# Side chains at the interface of a minibinder and an I36 family protein

The target, an Actinomycetes protein of peptidase inhibitor family I36: MKYRMAAAMALAAGTVLAGIASGPASASTAEDNERCQDATYPSVAFSHKVCVTFRGSGGANDVIRMNVNSFGRTGIGHWELFGPHGTISNSLDGEWKDRRHDWAGYQDSSFGDLWCAVFWRDGGGGSGYYRATPPVCVKSYYP

The starting minibinder, 64 residues long: GLIAVIFDVEVNGRPVEVTAIVPESLRNDPKRLDAELERMTRYYYDAGEISREIRDALLAELAA

Folding the sequences together gives this model.
């Protein structure tokens, strides 16, 4: 296993969310929180399925885990992960051809939050990035 | 602070980029860093929040 370490620039803005909706008798069943969606791309390059998973226990500063699994080619660019408190991370730039992105870290998480991924495709020629997929979101509760 | 530990694995020929966010204090403590990374992944698997099939694939990749 090879490691690369980089400083995580956590925004220390201390976002305080009032109204945590944690029910006293709420029993989380351990099941997969996953959403898969066909994605429409503006190019002729075909990537037709993106799956996002979320795993957590709920509560403040919980360890959560997200996966973005892309079947087919998504293009050159990066994934942005975001949740109820805004952007969590951006993956490294690269060619995302049949490639999965896993992320784990500390987040405040509550029953019913949405956890999302969106692909930012490199427009080329220094033109910047554009959103190339709709956001794919999964809810952090167990129906 | 926090730091990002980024590593690459392959699952059945499919590349996976893993990013784990851990306390910066672990930067110079490889033993504790490995333990925290294992705790973050193994804990959620053992709690049954990801299917056994996915867990087995990840563990097989880390063992390779």

The site is built mainly from target strands. Binder strand 1 pairs with the target's N-terminal segment from R4 to A8, and binder strand 2 pairs with target R100 to A104. Binder helix 2 lies against target V63 and A104 to Y106. All structures and outcomes here are model predictions, so experiments might show something different.

## Along binder strand 2

Following A20->I, how does the binder compare with the starting design? It is predicted to bind far better, and this becomes the working design. Alanine and isoleucine both only graze target A104, so direct contact does not explain the gain.

The pose shifts: binder R14 and E17 gain hydrogen bonds to the backbones of target D98 and L92, respectively, while strand 1 loses its pairing with target R4 and A6. Isoleucine branches at its beta carbon, a shape that favors extended backbones, so it may steady strand 2.

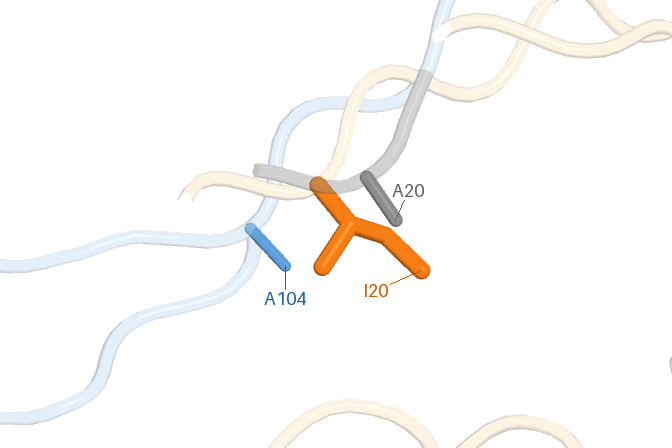
A20->I beside target A104, with the old side chain gray, the new one orange and target residues blue. Throughout, dashed lines are the polar contacts of just the one model drawn; the text goes by what most predictions agree on, which may be fewer bonds.

Would the T19->V variant outcompete the working design for the target? No, it is predicted to lose by a wide margin. Valine keeps the backbone hydrogen bonds to target D102 and A104, but threonine's contact with target W103 disappears and the binder takes a different pose. The two side chains are close in size and shape, which suggests that threonine's hydroxyl matters here.

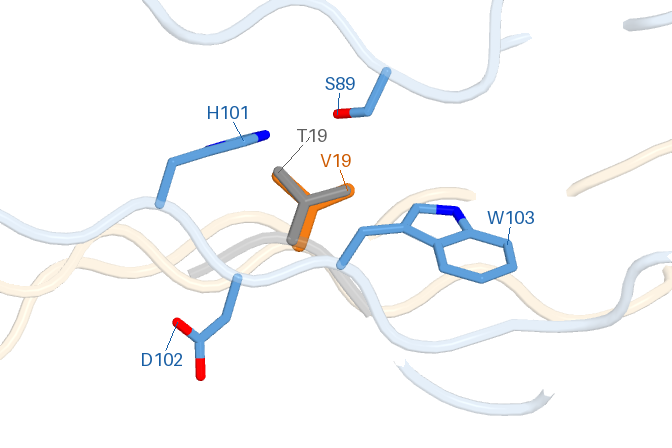
T19->V near target H101, D102 and W103, with the old binder laid onto the new pose.

If I21->L went into the binder, would the complex be more or less stable? Much less stable, by prediction. Isoleucine rests against target W103, G105 and Y106. Leucine keeps the W103 contact and the backbone bond to target A104, but trades G105 and Y106 for target A8. Strand 1 regains backbone pairing in the shifted pose, yet that apparently cannot make up for the altered fit of a side chain that branches farther out.

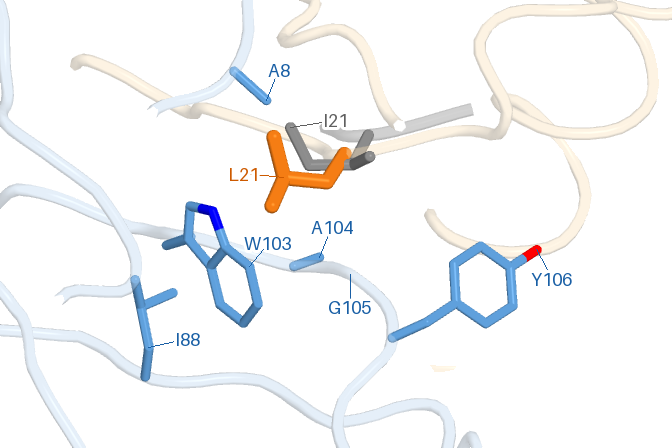
I21->L among target A8, W103, A104, G105 and Y106.

Relative to the working design, would R14->E be expected to raise or lower binding? Lower it sharply, most likely. Arginine lies against target N69, F71 and D98, hydrogen bonding to N69 and to the backbones of target S70 and D98. With glutamate, the binder cannot be placed reliably. The shorter, negative side chain cannot donate those bonds and may be repelled by D98.

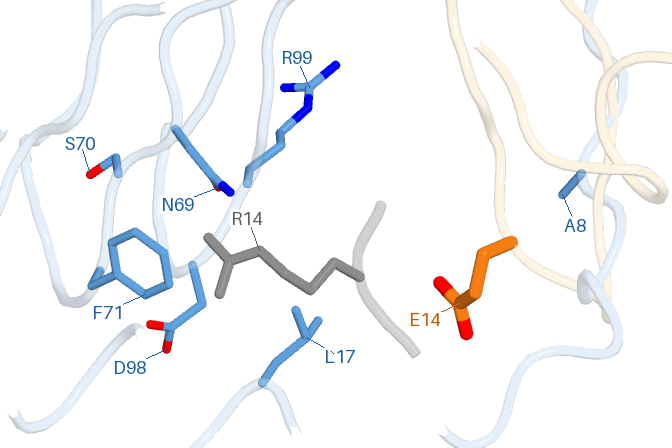
R14->E near target N69, S70, F71 and D98, with the variant laid onto the earlier design's pose.

## Around target Y3 and M5

What does V5->F do to the binder's affinity? It raises the predicted affinity, and F5 joins I20 in the working design. Valine at this strand 1 position has no consistent contact with the target, whereas phenylalanine reaches target Y3 and M5. An aromatic ring suits both tyrosine and methionine, which probably helps anchor the strand. As the pose adjusts, binder L2 leaves target Y106 and pairs with target A8, binder A4 pairs with target A6, and binder I3 meets M5.

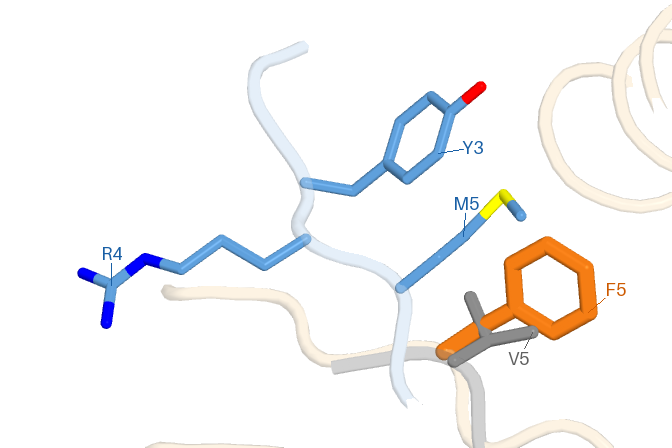
V5->F beside target Y3, R4 and M5.

What is the binding outcome of A57->I? No meaningful shift is predicted, so the working design keeps alanine. In helix 3, alanine sits against target Y3, while isoleucine only brushes target M5. Strand 1 slides along its partner, with binder I6 and D8 making backbone bonds in place of L2 and A4. The gains and losses may roughly cancel.

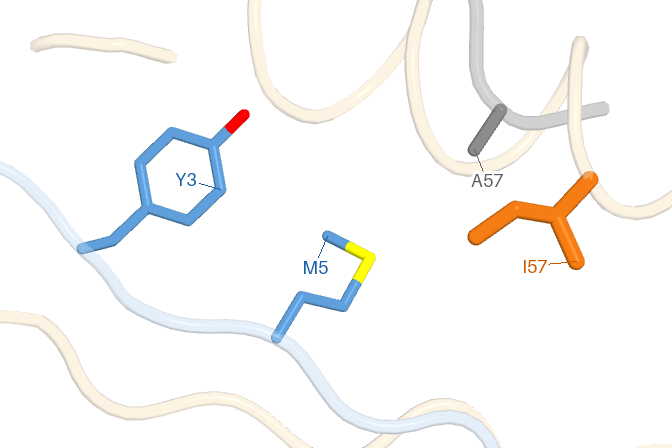
A57->I near target Y3 and M5.

## The charged patches

Following E17->Y, how does the binder compare with the working design? It is expected to bind far worse. Glutamate, in strand 2, forms a salt bridge with target R99, hydrogen bonds to target H101 and touches target L92 and W96, while its backbone pairs with target R100 and D102. The tyrosine design has no dependable pose. A neutral ring cannot replace the salt bridge, which is a likely cause.

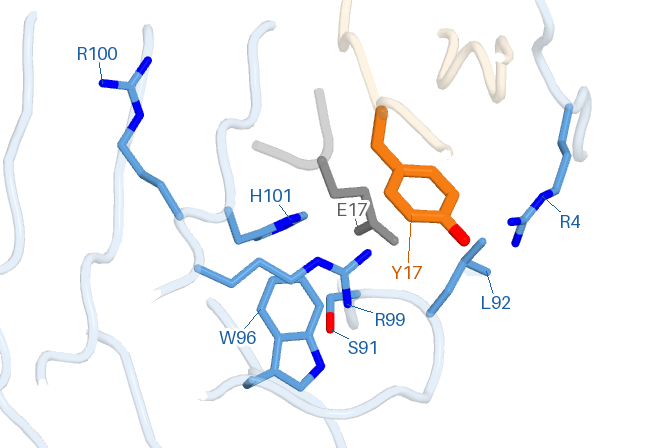
E17->Y near target L92, W96, R99 and H101, with the variant laid onto the earlier design's pose.

Would the Y43->W variant outcompete the working design? No, the prediction is that it would lose. From a binder loop, tyrosine lies against target R55 and R65, and aromatic rings generally sit well against arginine's flat, positive end. Tryptophan retains only R65. Losing R55 may outweigh the contacts that binder R14 and E17 gain with target N69 and H101.

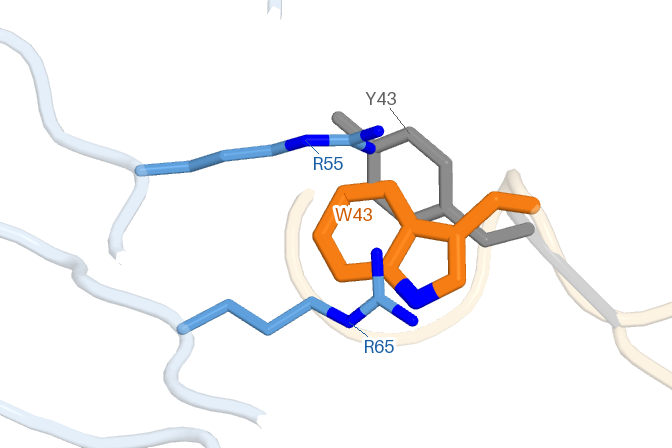
Y43->W beside target R55 and R65.

If R14->E went into the binder that now carries F5, would the complex be more or less stable? Far less stable, as modelled. Here arginine hydrogen bonds to target N69 and the target S70 backbone, and rests against target F71 and D98. Glutamate again leaves the binder's placement uncertain, so the added contacts on strand 1 do not seem to compensate.

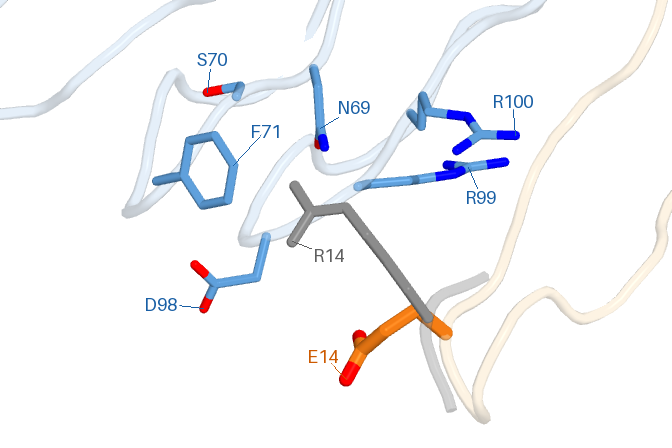
R14->E among target N69, S70, F71 and D98.

## The paired strands and the flanking loop

Would A4->E be expected to raise or lower binding? Neither; it would likely leave binding about unchanged, and alanine stays. Both residues pair with the backbone of target A6, and glutamate exchanges alanine's contact with target L11 for one with A6. Elsewhere, target R4 loses its packing with binder I6 and its salt bridge with binder D8, at no evident net cost.

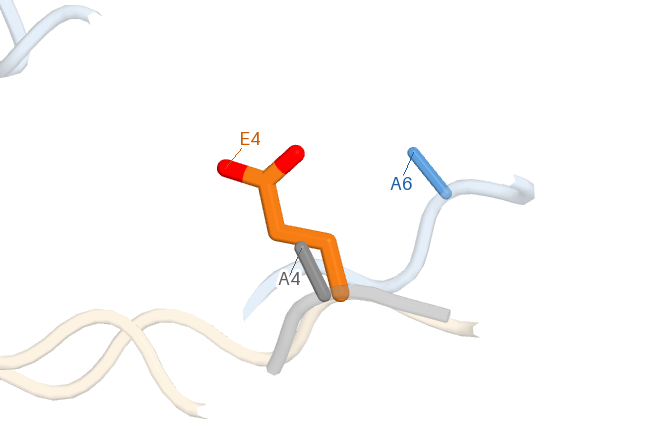
A4->E beside target A6, with the old binder laid onto the new pose.

What does T19->W do to affinity? It lowers the computed affinity greatly. The backbone bonds to target D102 and A104 survive, but the large ring meets target N90, S91 and H101 instead of W103. Strand 1 also slips, pairing with target M9 and L11 in place of A6 and A8. Like valine, tryptophan gives up both the hydroxyl and the W103 contact, suggesting a specific fit for threonine.

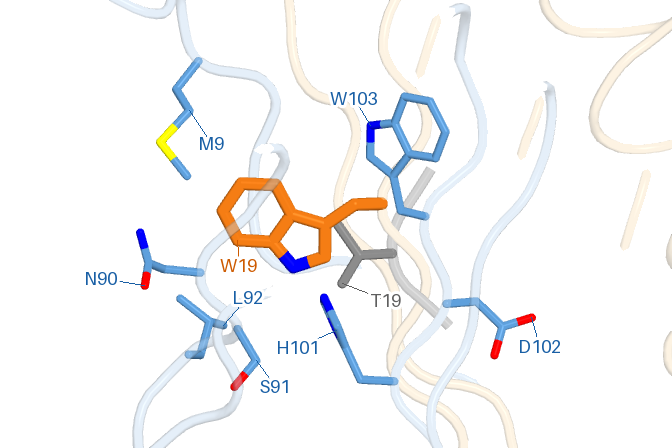
T19->W near target N90, S91, H101 and W103, with the old binder laid onto the new pose.

What is the binding outcome of A4->M? A large predicted reduction. Methionine keeps the backbone bond to target A6 and leans on that residue instead of target L11, and the binder adopts a different pose. Glutamate makes the same local exchange without a penalty, so these contacts do not explain the result.

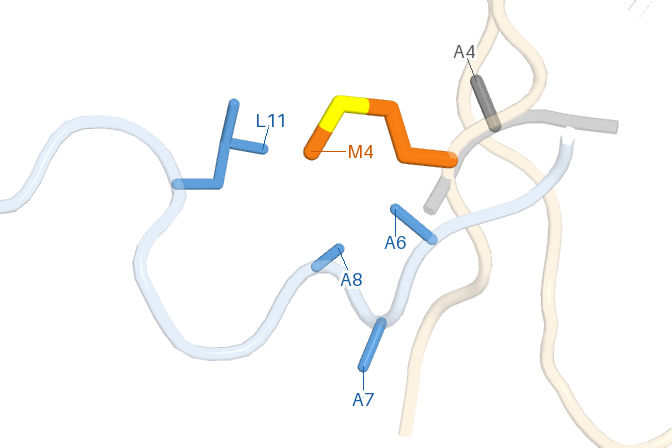
A4->M near target A6, A7, A8 and L11.

Following Y43->R, how does the binder compare with the working design? It is predicted to bind worse. Where tyrosine lies against target R55 and R65, arginine brings a positive charge close to both, and binder R42 also ends up near R65. Binder E53 loses its hydrogen bond to the backbone of target M1. Repulsion plausibly adds to the cost of losing tyrosine's fit.

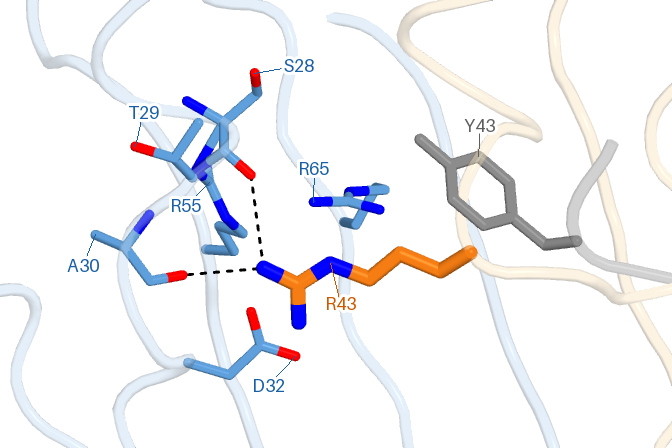
Y43->R near target D32, R55 and R65.

Would the I3->V variant outcompete the working design? Plausibly not; they are predicted to be evenly matched, and isoleucine stays. Isoleucine sits against target M5, while the shorter valine only skims target M5, A6 and A8. Binder M40 gains a hydrogen bond with target R65. Valine is still nonpolar and beta-branched, which may be all this position needs.

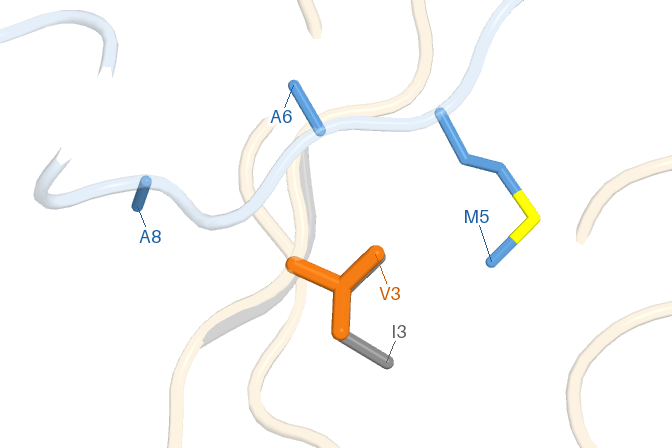
I3->V beside target M5, A6 and A8.

If I3->E went into the binder, would the complex be more or less stable? The modelled complex is much less stable. Glutamate still touches target M5, but the pose moves: binder L2 loses its pairing with target A8, and binder F7 and V9 come away from target M1. A charged side chain probably suits this nonpolar spot, and the strand itself, less well than isoleucine or valine.

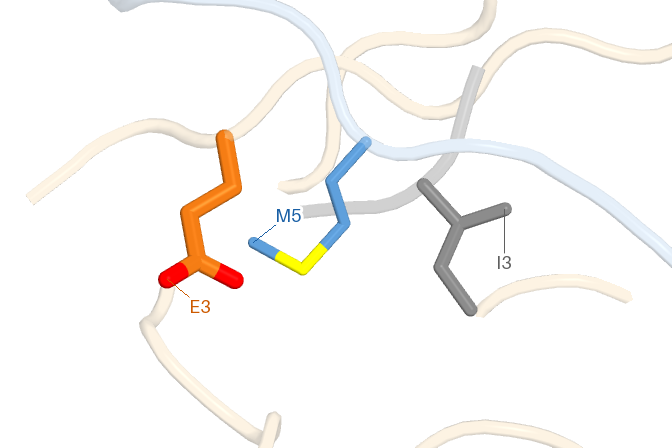
I3->E beside target M5, with the old binder laid onto the new pose.

Relative to the working design, would E17->T be expected to raise or lower binding? Lower it substantially, most likely, and no trustworthy pose emerges. Threonine favors strands, but it cannot form glutamate's salt bridge with target R99 and may be too short to reach target H101. With both a large and a small neutral replacement faring poorly, the carboxylate looks like the important feature.

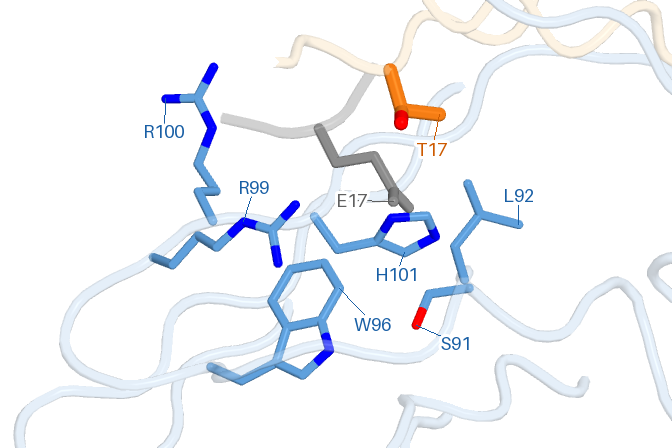
E17->T near target L92, W96, R99 and H101, with the variant laid onto the earlier design's pose.

What does I20->M do to affinity? It is predicted to lower it steeply. Methionine, like isoleucine, makes only glancing contact with target A104. The pose shifts, strand 1 loses its pairing with target A6 and A8, and binder I3 leaves target M5. Isoleucine outperforms both small alanine and flexible methionine, perhaps because its branched shape supports the binder's own structure.

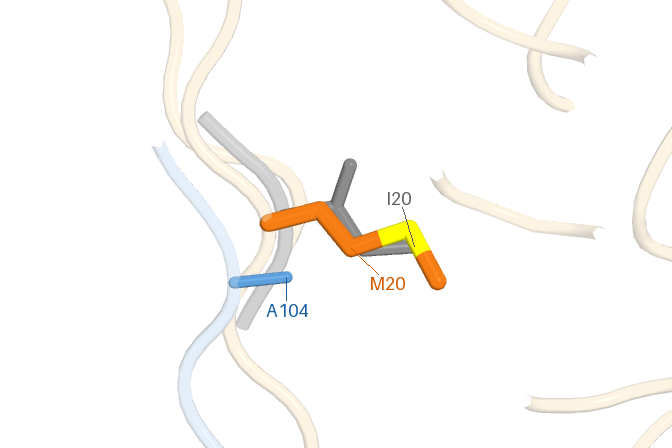
I20->M beside target A104.

## The interface as a whole

The best design carries A20->I and V5->F, has a confidently modelled interface, and is predicted to bind far better than the start: GLIAFIFDVEVNGRPVEVTIIVPESLRNDPKRLDAELERMTRYYYDAGEISREIRDALLAELAA

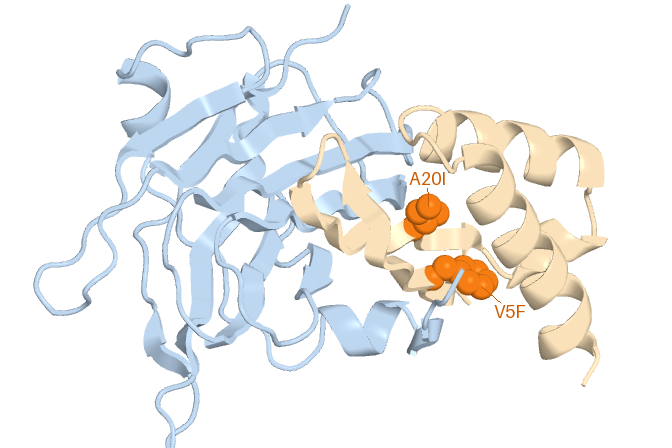
The whole final complex, with the target pale blue, the binder pale orange and the side chains that differ from the start as orange spheres.

The predictions favor a binder that pairs backbones with both target strands. On binder strand 2, they favor arginine at 14 to donate hydrogen bonds near target N69 and S70, and glutamate at 17 facing target R99 and H101. A beta-branched run follows: threonine at 19 and isoleucine at 21 against target W103, with isoleucine at 20 despite its minimal contact.

On binder strand 1, they favor phenylalanine at 5 against target Y3 and M5, and isoleucine or valine at 3. In the loop, tyrosine at 43 suits target R55 and R65. Binder position 57 accepts alanine or isoleucine, and position 4 accepts alanine or glutamate.

In the binder, the predictions argue against negative charge at 3 or 14, neutral replacements at 17, arginine or tryptophan at 43, and methionine at 4 or 20. They also disfavor tryptophan at 19, and even such close substitutes as valine at 19 and leucine at 21.